Fitting a minibinder to a 5-hmdU DNA kinase helical domain-containing protein

A surface that mixes charged side chains with aromatic rings poses an awkward chemical problem: a binder has to cover the rings without stranding polar groups away from water. Our site, on a bacterial 5-hmdU DNA kinase helical domain-containing protein, is such a surface.

Target sequence: MPDLNNFPQYFRKYSWDAKHALYGYPADKYDQFEWIASLERRFNWLRKNCEKGKTASIYLLKEMIQWGGSQNGTLQKFEDGIEQHNIQQLVLDTVSNLSSPEKAIEAALKFPGMGLTYASKMLRFLDPERYGALDRRIRKAFSERLPEVLPKIYDAYDQSMVTGYVAFTEYLDHLKQKLDKEIITRPKCNLPLGSGDSKWRAADIEMAIFCWAESDDL

Starting minibinder, 66 residues: GKTVKEKFDDFQMDASETIDELEIKDPEKVKKLAVEEWFRYVENGGNPDDLDVKETVEAAAARVAQ

Folding the sequences together gives this model.
């Protein structure tokens, strides 16, 4: 298990330098941490206003995919599928199930072009209190260093992705309880926007894990 | 008070809602131009509180239709 005393330092080091196309968010004017805060605020609006979110659903999901780097042509795959799906309804279905990790990730996996990485990023932005992104770097680090934490995940098999993400979500909640019990606080930051909060959210713990995964620390 | 970045977030969501209400035919191009106009206005010293969202979206839609 990663040393919990390092989590504040890991969180502080979080940086994601993906270049942002000027598709609504000018990356040259904001750093990546500010981009995360903006996406959280706008996805929070979408979560609360799904019925008003026809254009917003498409725009925010495209921007989230650009923020994530669009690996394996994910942005193009999403764009190609927009006309064959009701994206606004898929967002509503996902939001309606946010209290159940299993049902939430099942719903998020129905979006065109989205596998586990981008489905989990969507949940991370819709509900950062409960969800973190499970990207390939984190999956690789767990499989190599902590193979007991997650069951094996196969990208061609939806049930393994669902089971694996539920396990990841439970692990984040477990770490949150341990951090709280040991009185290890998150560095103060503007997540959620305007809070000045120092409490760990599932997304914050995932951001720390992301930096742990990029390191050689065991 | 809200920061300029928070006001930009609000503008983006308000513009998206306005695009839906007006049933704009090319919403993504219109949204992009509306966002570009917001930055142009603010970078030239405009107060974002004074920018009318509906007028901005309508002007962007007219430009897309050209």
């Amino acid at each position: 298990m990663p040393d919990l005393n390092n989590f504040p330092q890991y969180f502080r080091k979080y940086s994601w330098d993906a270049k942002h196309a000027l598709y609504g968010y000018p990356a040259d004017k904001y750093d990546q941490f500010e981009w995360i805060a903006s996406l959280e605020r706008r996805f929070n609006w979408l979560r609360k206003n799904c019925e008003k979110g026809k254009t917003a659903s498409i725009y925010l999901l495209k921007e989230m995919i650009q923020w994530g780097g669009s690996q394996n042509g994910t942005l193009q795959k999403f764009e190609d599928g927009i006309e064959q799906h009701n994206i606004q309804q898929l967002v509503l279905d996902t939001v309606s199930n946010l209290s159940s990790p299993e049902k939430a990730i099942e719903a998020a996996l129905k979006f065109p072009g989205m596998g586990l990485t981008y489905a989990s990023k969507m949940l991370r932005f819709l509900d950062p209190e409960r969800y973190g992104a499970l990207d390939r770097r984190i999956r690789k680090a767990f499989s190599e260093r902590l193979p007991e934490v997650l069951p094996k995940i196969y990208d061609a098999y939806d049930q393994s992705m669902v089971t694996g993400y539920v396990a990841f979500t439970e692990y984040l909640d477990h770490l949150k309880q341990k951090l709280d019990k040991e009185i290890i606080t998150r560095p103060k930051c503007n997540l959620p926007l305007g809070s000045g909060d120092s409490k760990w959210r599932a997304a914050d713990i995932e951001m720390a894990i992301f930096c742990w995964a990029e390191s050689d620390d065991l | 008070g809200k920061t300029v970045k928070e006001k930009f977030d609000d503008f983006q969501m308000d513009a998206s809602e306005t695009i839906d209400e007006l049933e704009i035919k090319d919403p993504e191009k219109v949204k992009k131009l509306a966002v570009e106009e917001w930055f142009r206005y603010v970078e030239n010293g405009g107060n974002p509180d004074d920018l009318d969202v509906k007028e901005t979206v309508e002007a962007a839609a007219a430009r897309v239709a050209q």

Every structure and every effect on binding here is a computed prediction, with nothing measured. Each step makes one or two changes to the binder and is compared with the baseline, the best design so far.

Q: What happens when Phe8 goes to Tyr and Asp9 to Glu? In the binder's first helix, Phe8 rests against target Tyr25 and Pro26, while Asp9 hydrogen bonds to target Ser38 and forms salt bridges with Arg41 and Arg42.

A: The pair scores below the baseline and is dropped. Tyr8 only grazes target Gly24 and Tyr30, and Glu9 loses the bridge to Arg42. Either loss could be responsible.

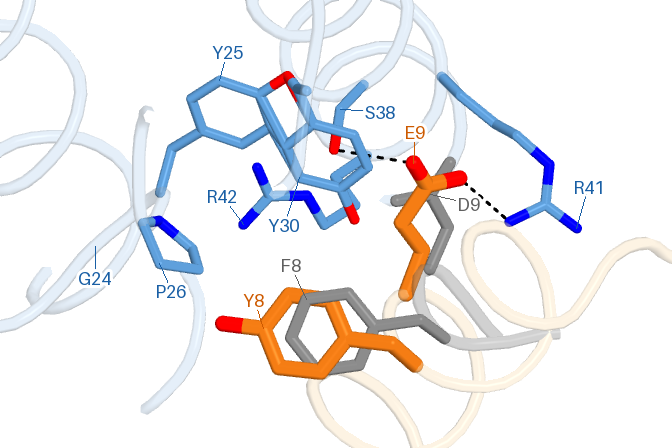
Phe8 to Tyr and Asp9 to Glu, with old side chains gray, new ones orange, and target residues including Tyr25 and Arg42 blue. Dashes in these pictures mark polar contacts in a single prediction; a bond that most other predictions lack is treated as absent in the text.

Q: What about Asp9 to Pro with Glu17 to Asp? Asp9 pairs with the two target arginines, and Glu17, farther along the helix, pairs with target Lys52.

A: This variant scores far below the baseline. Asp17 keeps its salt bridge, but Pro9 merely leans on the aspartate's former partners. Proline has no charge and tends to disrupt helices, making it the likelier culprit, though the changes are not tested apart.

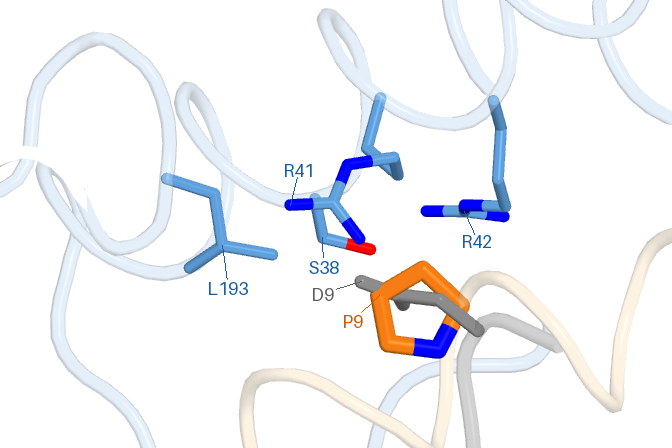
Asp9 to Pro beside target Ser38, Arg41 and Arg42.

Q: How do Lys5 to Leu and Phe8 to Ala fare together? Lys5, early in the first helix, touches target Tyr30 and bridges to Glu34. Phe8 lies on target Tyr25 and Pro26.

A: They score above the baseline, and both are carried forward. Leu5 nestles among target Tyr25, Tyr30, Glu34 and Ser38. Ala8 hardly reaches Tyr25, but binder Asp9 and Gln12 now contact that tyrosine, and binder Glu6 gains a bridge to target Arg41. Removing the bulky ring may let the helix settle closer, although this step alone cannot assign the credit.

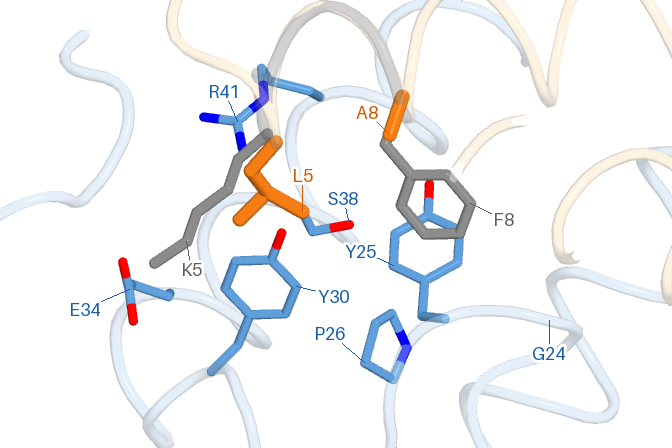
Lys5 to Leu and Phe8 to Ala near target Tyr25, Tyr30 and Glu34.

Q: In the second helix, what do Pro27 to Trp and Phe39 to Tyr do? Pro27 just brushes target Thr55 and Tyr59, while Phe39 sits against target Tyr25, Pro26 and Tyr30.

A: The result scores about level, so the baseline stays. Trp27 lies across target Thr55, Ile58 and Tyr59, and Tyr39 keeps the same neighbors. The contacts just gained by binder Glu6, Asp9 and Gln12 disappear, perhaps offsetting the added packing.

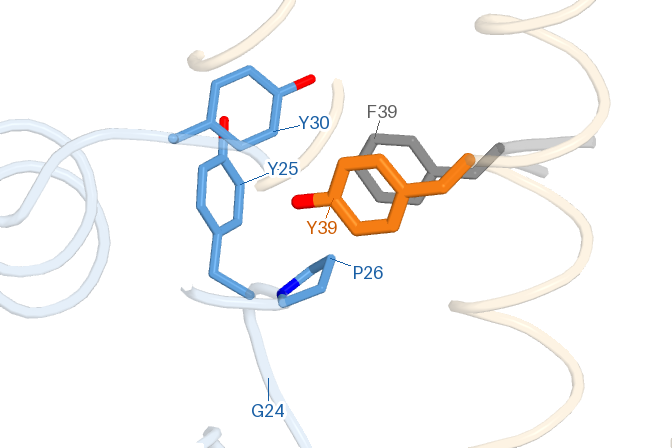
Phe39 to Tyr beside target Tyr25, Pro26 and Tyr30.

Q: And Pro27 to Val alone, at that same loose contact with target Thr55 and Tyr59?

A: It scores much like the baseline and is not kept. Val27 meets target Tyr59, while binder Glu17 loses its bridge to target Lys52. Extra packing here seems to buy little.

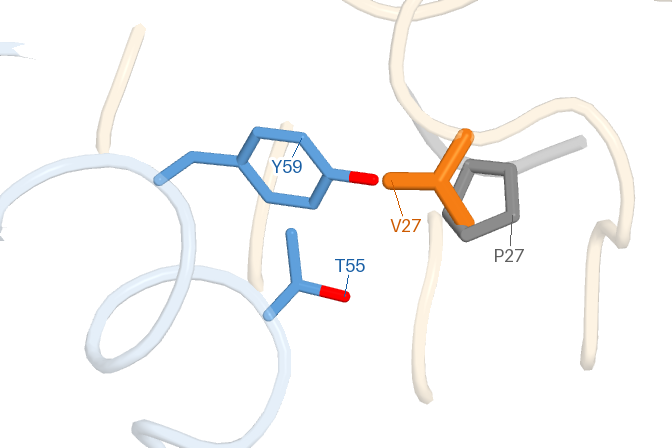
Pro27 to Val with target Thr55 and Tyr59.

Q: What follows from Leu5 to Ala, where the leucine touches target Tyr25, Tyr30, Glu34 and Ser38?

A: The design scores below the baseline, so leucine stays. Ala5 reaches only Tyr30, and binder Glu6 and Glu43 lose their bridges to target Arg41 and Lys29. A methyl group is probably too short to span this patch.

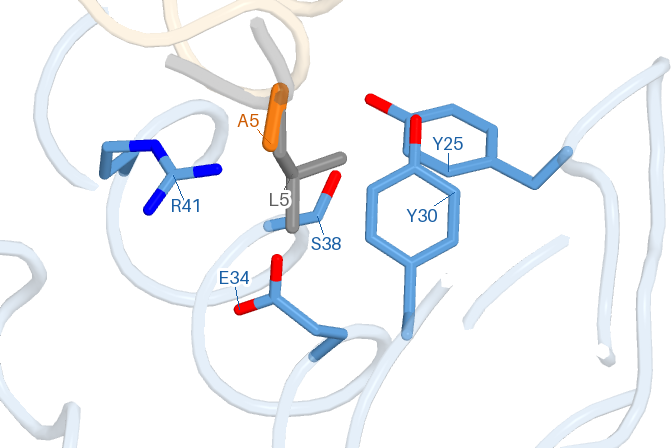
Leu5 to Ala among target Tyr25, Tyr30, Glu34 and Ser38.

Q: How does Gln12 to Thr compare? Midway along the first helix, Gln12 touches target Tyr25 and hydrogen bonds to Arg42.

A: Threonine scores above the baseline and becomes part of it. Thr12 gives up Arg42 and hydrogen bonds to Tyr25 while lying against it. A short side chain offering both a hydroxyl and a methyl plausibly suits a tyrosine, which is itself partly polar and partly greasy.

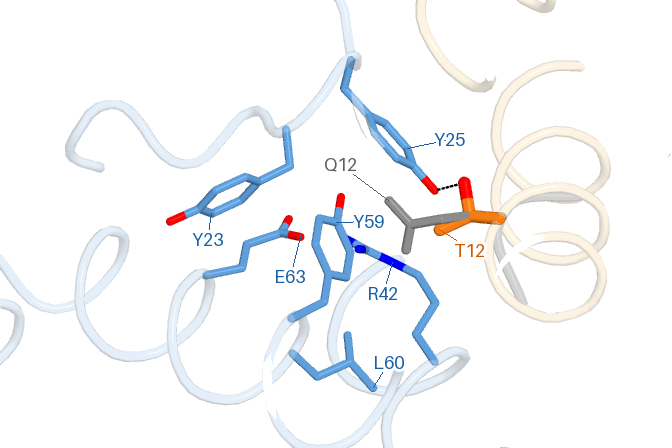
Gln12 to Thr near target Tyr25, Arg42 and Tyr59.

Q: What comes of Lys31 to Leu, where the lysine extends from the second helix onto target Tyr59?

A: This scores above the baseline and is kept. Leu31 touches the same ring, and likely covers it without the cost of partly burying a charge. Elsewhere, binder Met13 reaches Tyr59, Glu28 hydrogen bonds to target Tyr23, and Asp9 gains a backbone hydrogen bond with target Tyr25, though Phe39 leaves target Tyr30.

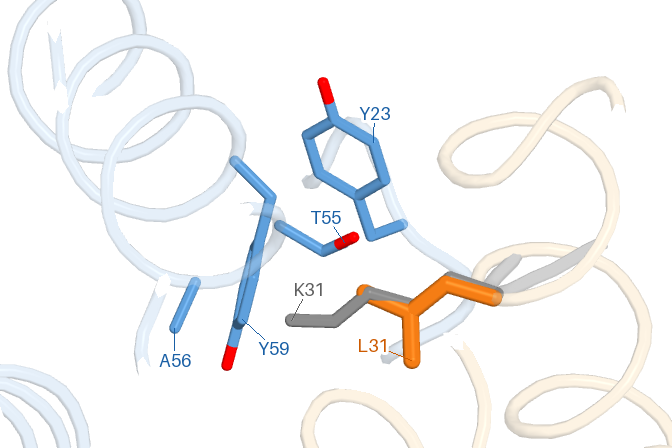
Lys31 to Leu beside target Tyr23 and Tyr59.

Q: What if Leu5, still lying among target Tyr25, Tyr30, Glue34 and Ser38, goes back to Lys?

A: The two score about alike, and leucine remains. Lys5 covers fewer neighbors but bridges to target Glu34 and hydrogen bonds to the backbone of Lys29, apparently a fair exchange. This suggests that Phe8 to Ala drove the earlier joint gain, although the baseline has changed since.

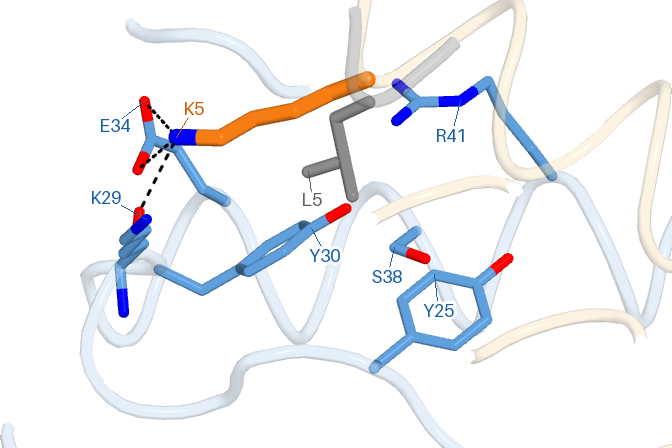
Leu5 to Lys with target Lys29, Tyr30 and Glu34.

Q: Where does Pro27 to His land, now that the proline rests on target Thr55?

A: It scores roughly even with the baseline, which stands. His27 touches the same threonine, so this position seems fairly indifferent to the side chains tried.

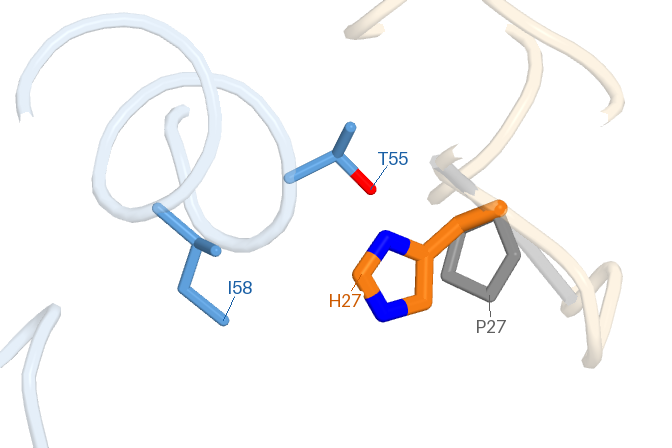
Pro27 to His near target Thr55 and Ile58.

Q: What does Asp20 to Tyr do? Late in the first helix, Asp20 hydrogen bonds to the backbone of target Lys54 and Thr55, and to the Thr55 side chain.

A: It scores far below the baseline and is discarded. The binder can no longer be placed reliably, so there are no new contacts to read. A small carboxylate is well suited to accepting hydrogen bonds from backbone amides, and a bulky phenol probably cannot take its place.

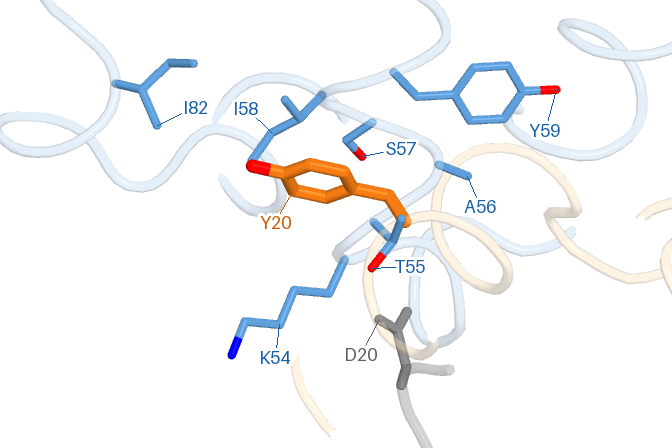
Asp20 to Tyr, laid onto the baseline's pose, beside target Lys54 and Thr55.

Q: How about Met13 to Ser? From the first helix, the methionine spreads over target Arg42, Trp45, Tyr59 and Leu60.

A: Serine scores on a par with the baseline and is not adopted. Ser13 retains only Trp45. The contacts do not explain why losing so much packing costs so little.

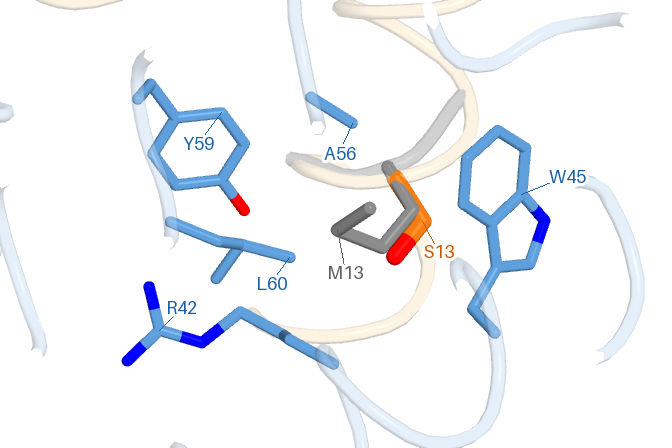
Met13 to Ser among target Arg42, Trp45, Tyr59 and Leu60.

Q: What is the effect of Ser16 to Ile with Asp20 to Trp? Ser16 touches target Thr55, a helical turn from Asp20 and its hydrogen bonds to target Lys54 and Thr55.

A: Together they score far below the baseline. Ile16 finds target Ala56 and Tyr59, but Trp20 makes no lasting contact with the target. Given the tyrosine result, losing the aspartate is the likely cause, though isoleucine may contribute.

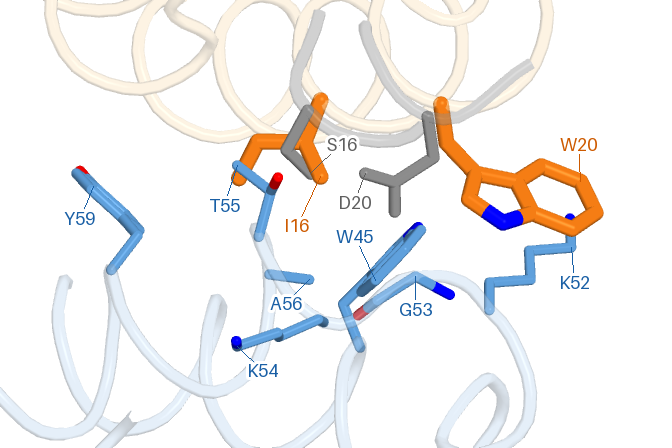
Ser16 to Ile and Asp20 to Trp near target Lys54, Thr55, Ala56 and Tyr59.

Q: And Leu5 to His with Ser16 to Ala? Leu5 occupies its patch around target Tyr30, and Ser16 sits against target Thr55.

A: This pair scores about the same as the baseline, and neither change is kept. His5 holds on to target Tyr30 and Glu34, and Ala16 shifts to target Ala56. Histidine, like lysine, appears long enough for position 5, while alanine preserves the small size of serine.

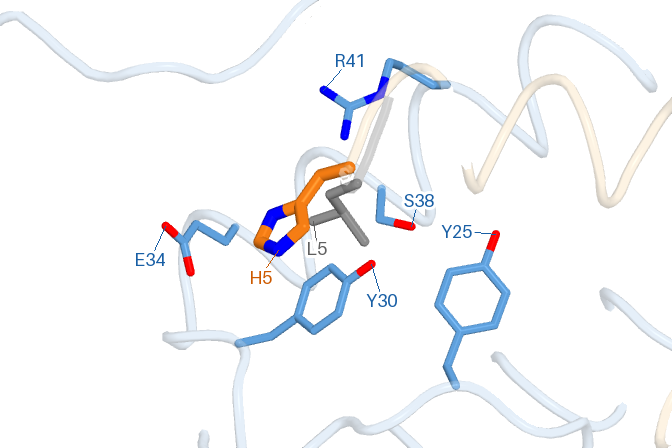
Leu5 to His beside target Tyr25, Tyr30 and Glu34.

Q: What happens with Asp9 to Ser and Glu28 to Trp? Asp9 bonds with target Tyr25, Ser38, Arg41 and Arg42. In the second helix, Glu28 hydrogen bonds to target Tyr23, touches Ile58 and bridges to Lys62.

A: The variant scores far below the baseline, and its position on the target is too uncertain to describe. Removing two acids that face positive charges probably explains this, but their shares cannot be separated.

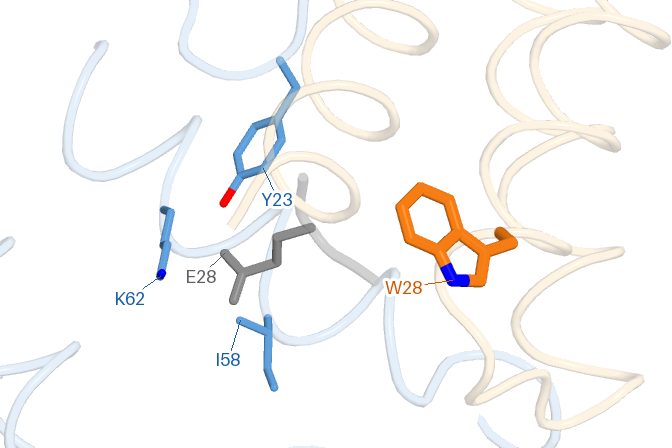
Glu28 to Trp, laid onto the baseline's pose, with target Tyr23, Ile58 and Lys62.

Q: How does Ala8 to Leu turn out? Ala8 now lies against target Tyr25 and shares a backbone hydrogen bond with it.

A: Leucine scores about level, leaving the baseline in place. Leu8 still touches Tyr25, while binder Asp9 loses its backbone bond there and binder Phe39 trades Tyr25 for target Lys29. There seems to be room for more than a methyl group, but no reward for filling it.

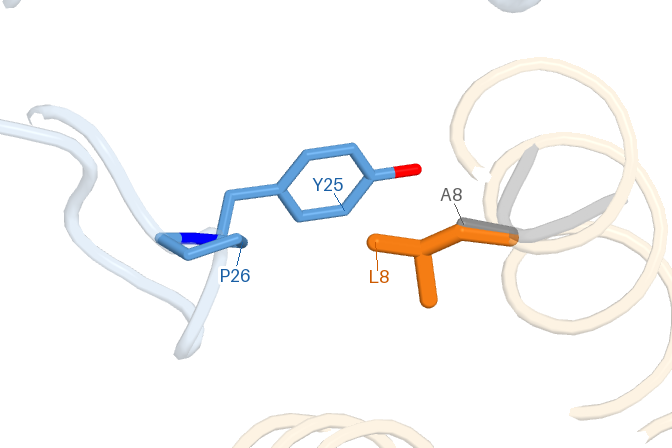
Ala8 to Leu next to target Tyr25 and Pro26.

The best design overall carries Lys5 to Leu, Phe8 to Ala, Gln12 to Thr and Lys31 to Leu. It scores far above the start, and its interface is predicted with confidence.

Final sequence: GKTVLEKADDFTMDASETIDELEIKDPEKVLKLAVEEWFRYVENGGNPDDLDVKETVEAAAARVAQ

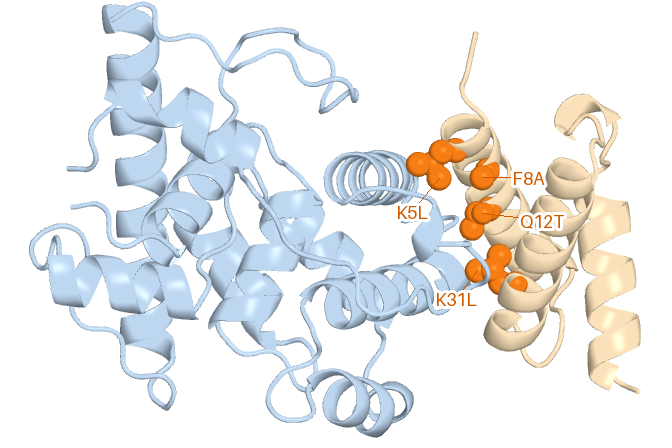
The final complex, with the target pale blue, the binder pale orange, and side chains that differ from the start as orange spheres.

For this target, the predictions favor a binder anchored by acids. The clearest case is Asp20, against target Lys54 and Thr55. Asp9, facing target Ser38, Arg41 and Arg42, and Glu28, facing target Tyr23 and Lys62, also look worth preserving, although each is only ever changed alongside another residue.

Around the target's tyrosines, the predictions favor modest, uncharged side chains: threonine at binder position 12 for Tyr25, leucine at 31 for Tyr59, and alanine or leucine at 8. Position 5 needs enough length to reach target Tyr30 and Glu34, which leucine, lysine and histidine all supply. Positions 13 and 27 tolerate the replacements tried. The choices to avoid are a large ring at 20, alanine at 5 and, less certainly, an aromatic at 8 or the loss of aspartate at 9, especially to proline.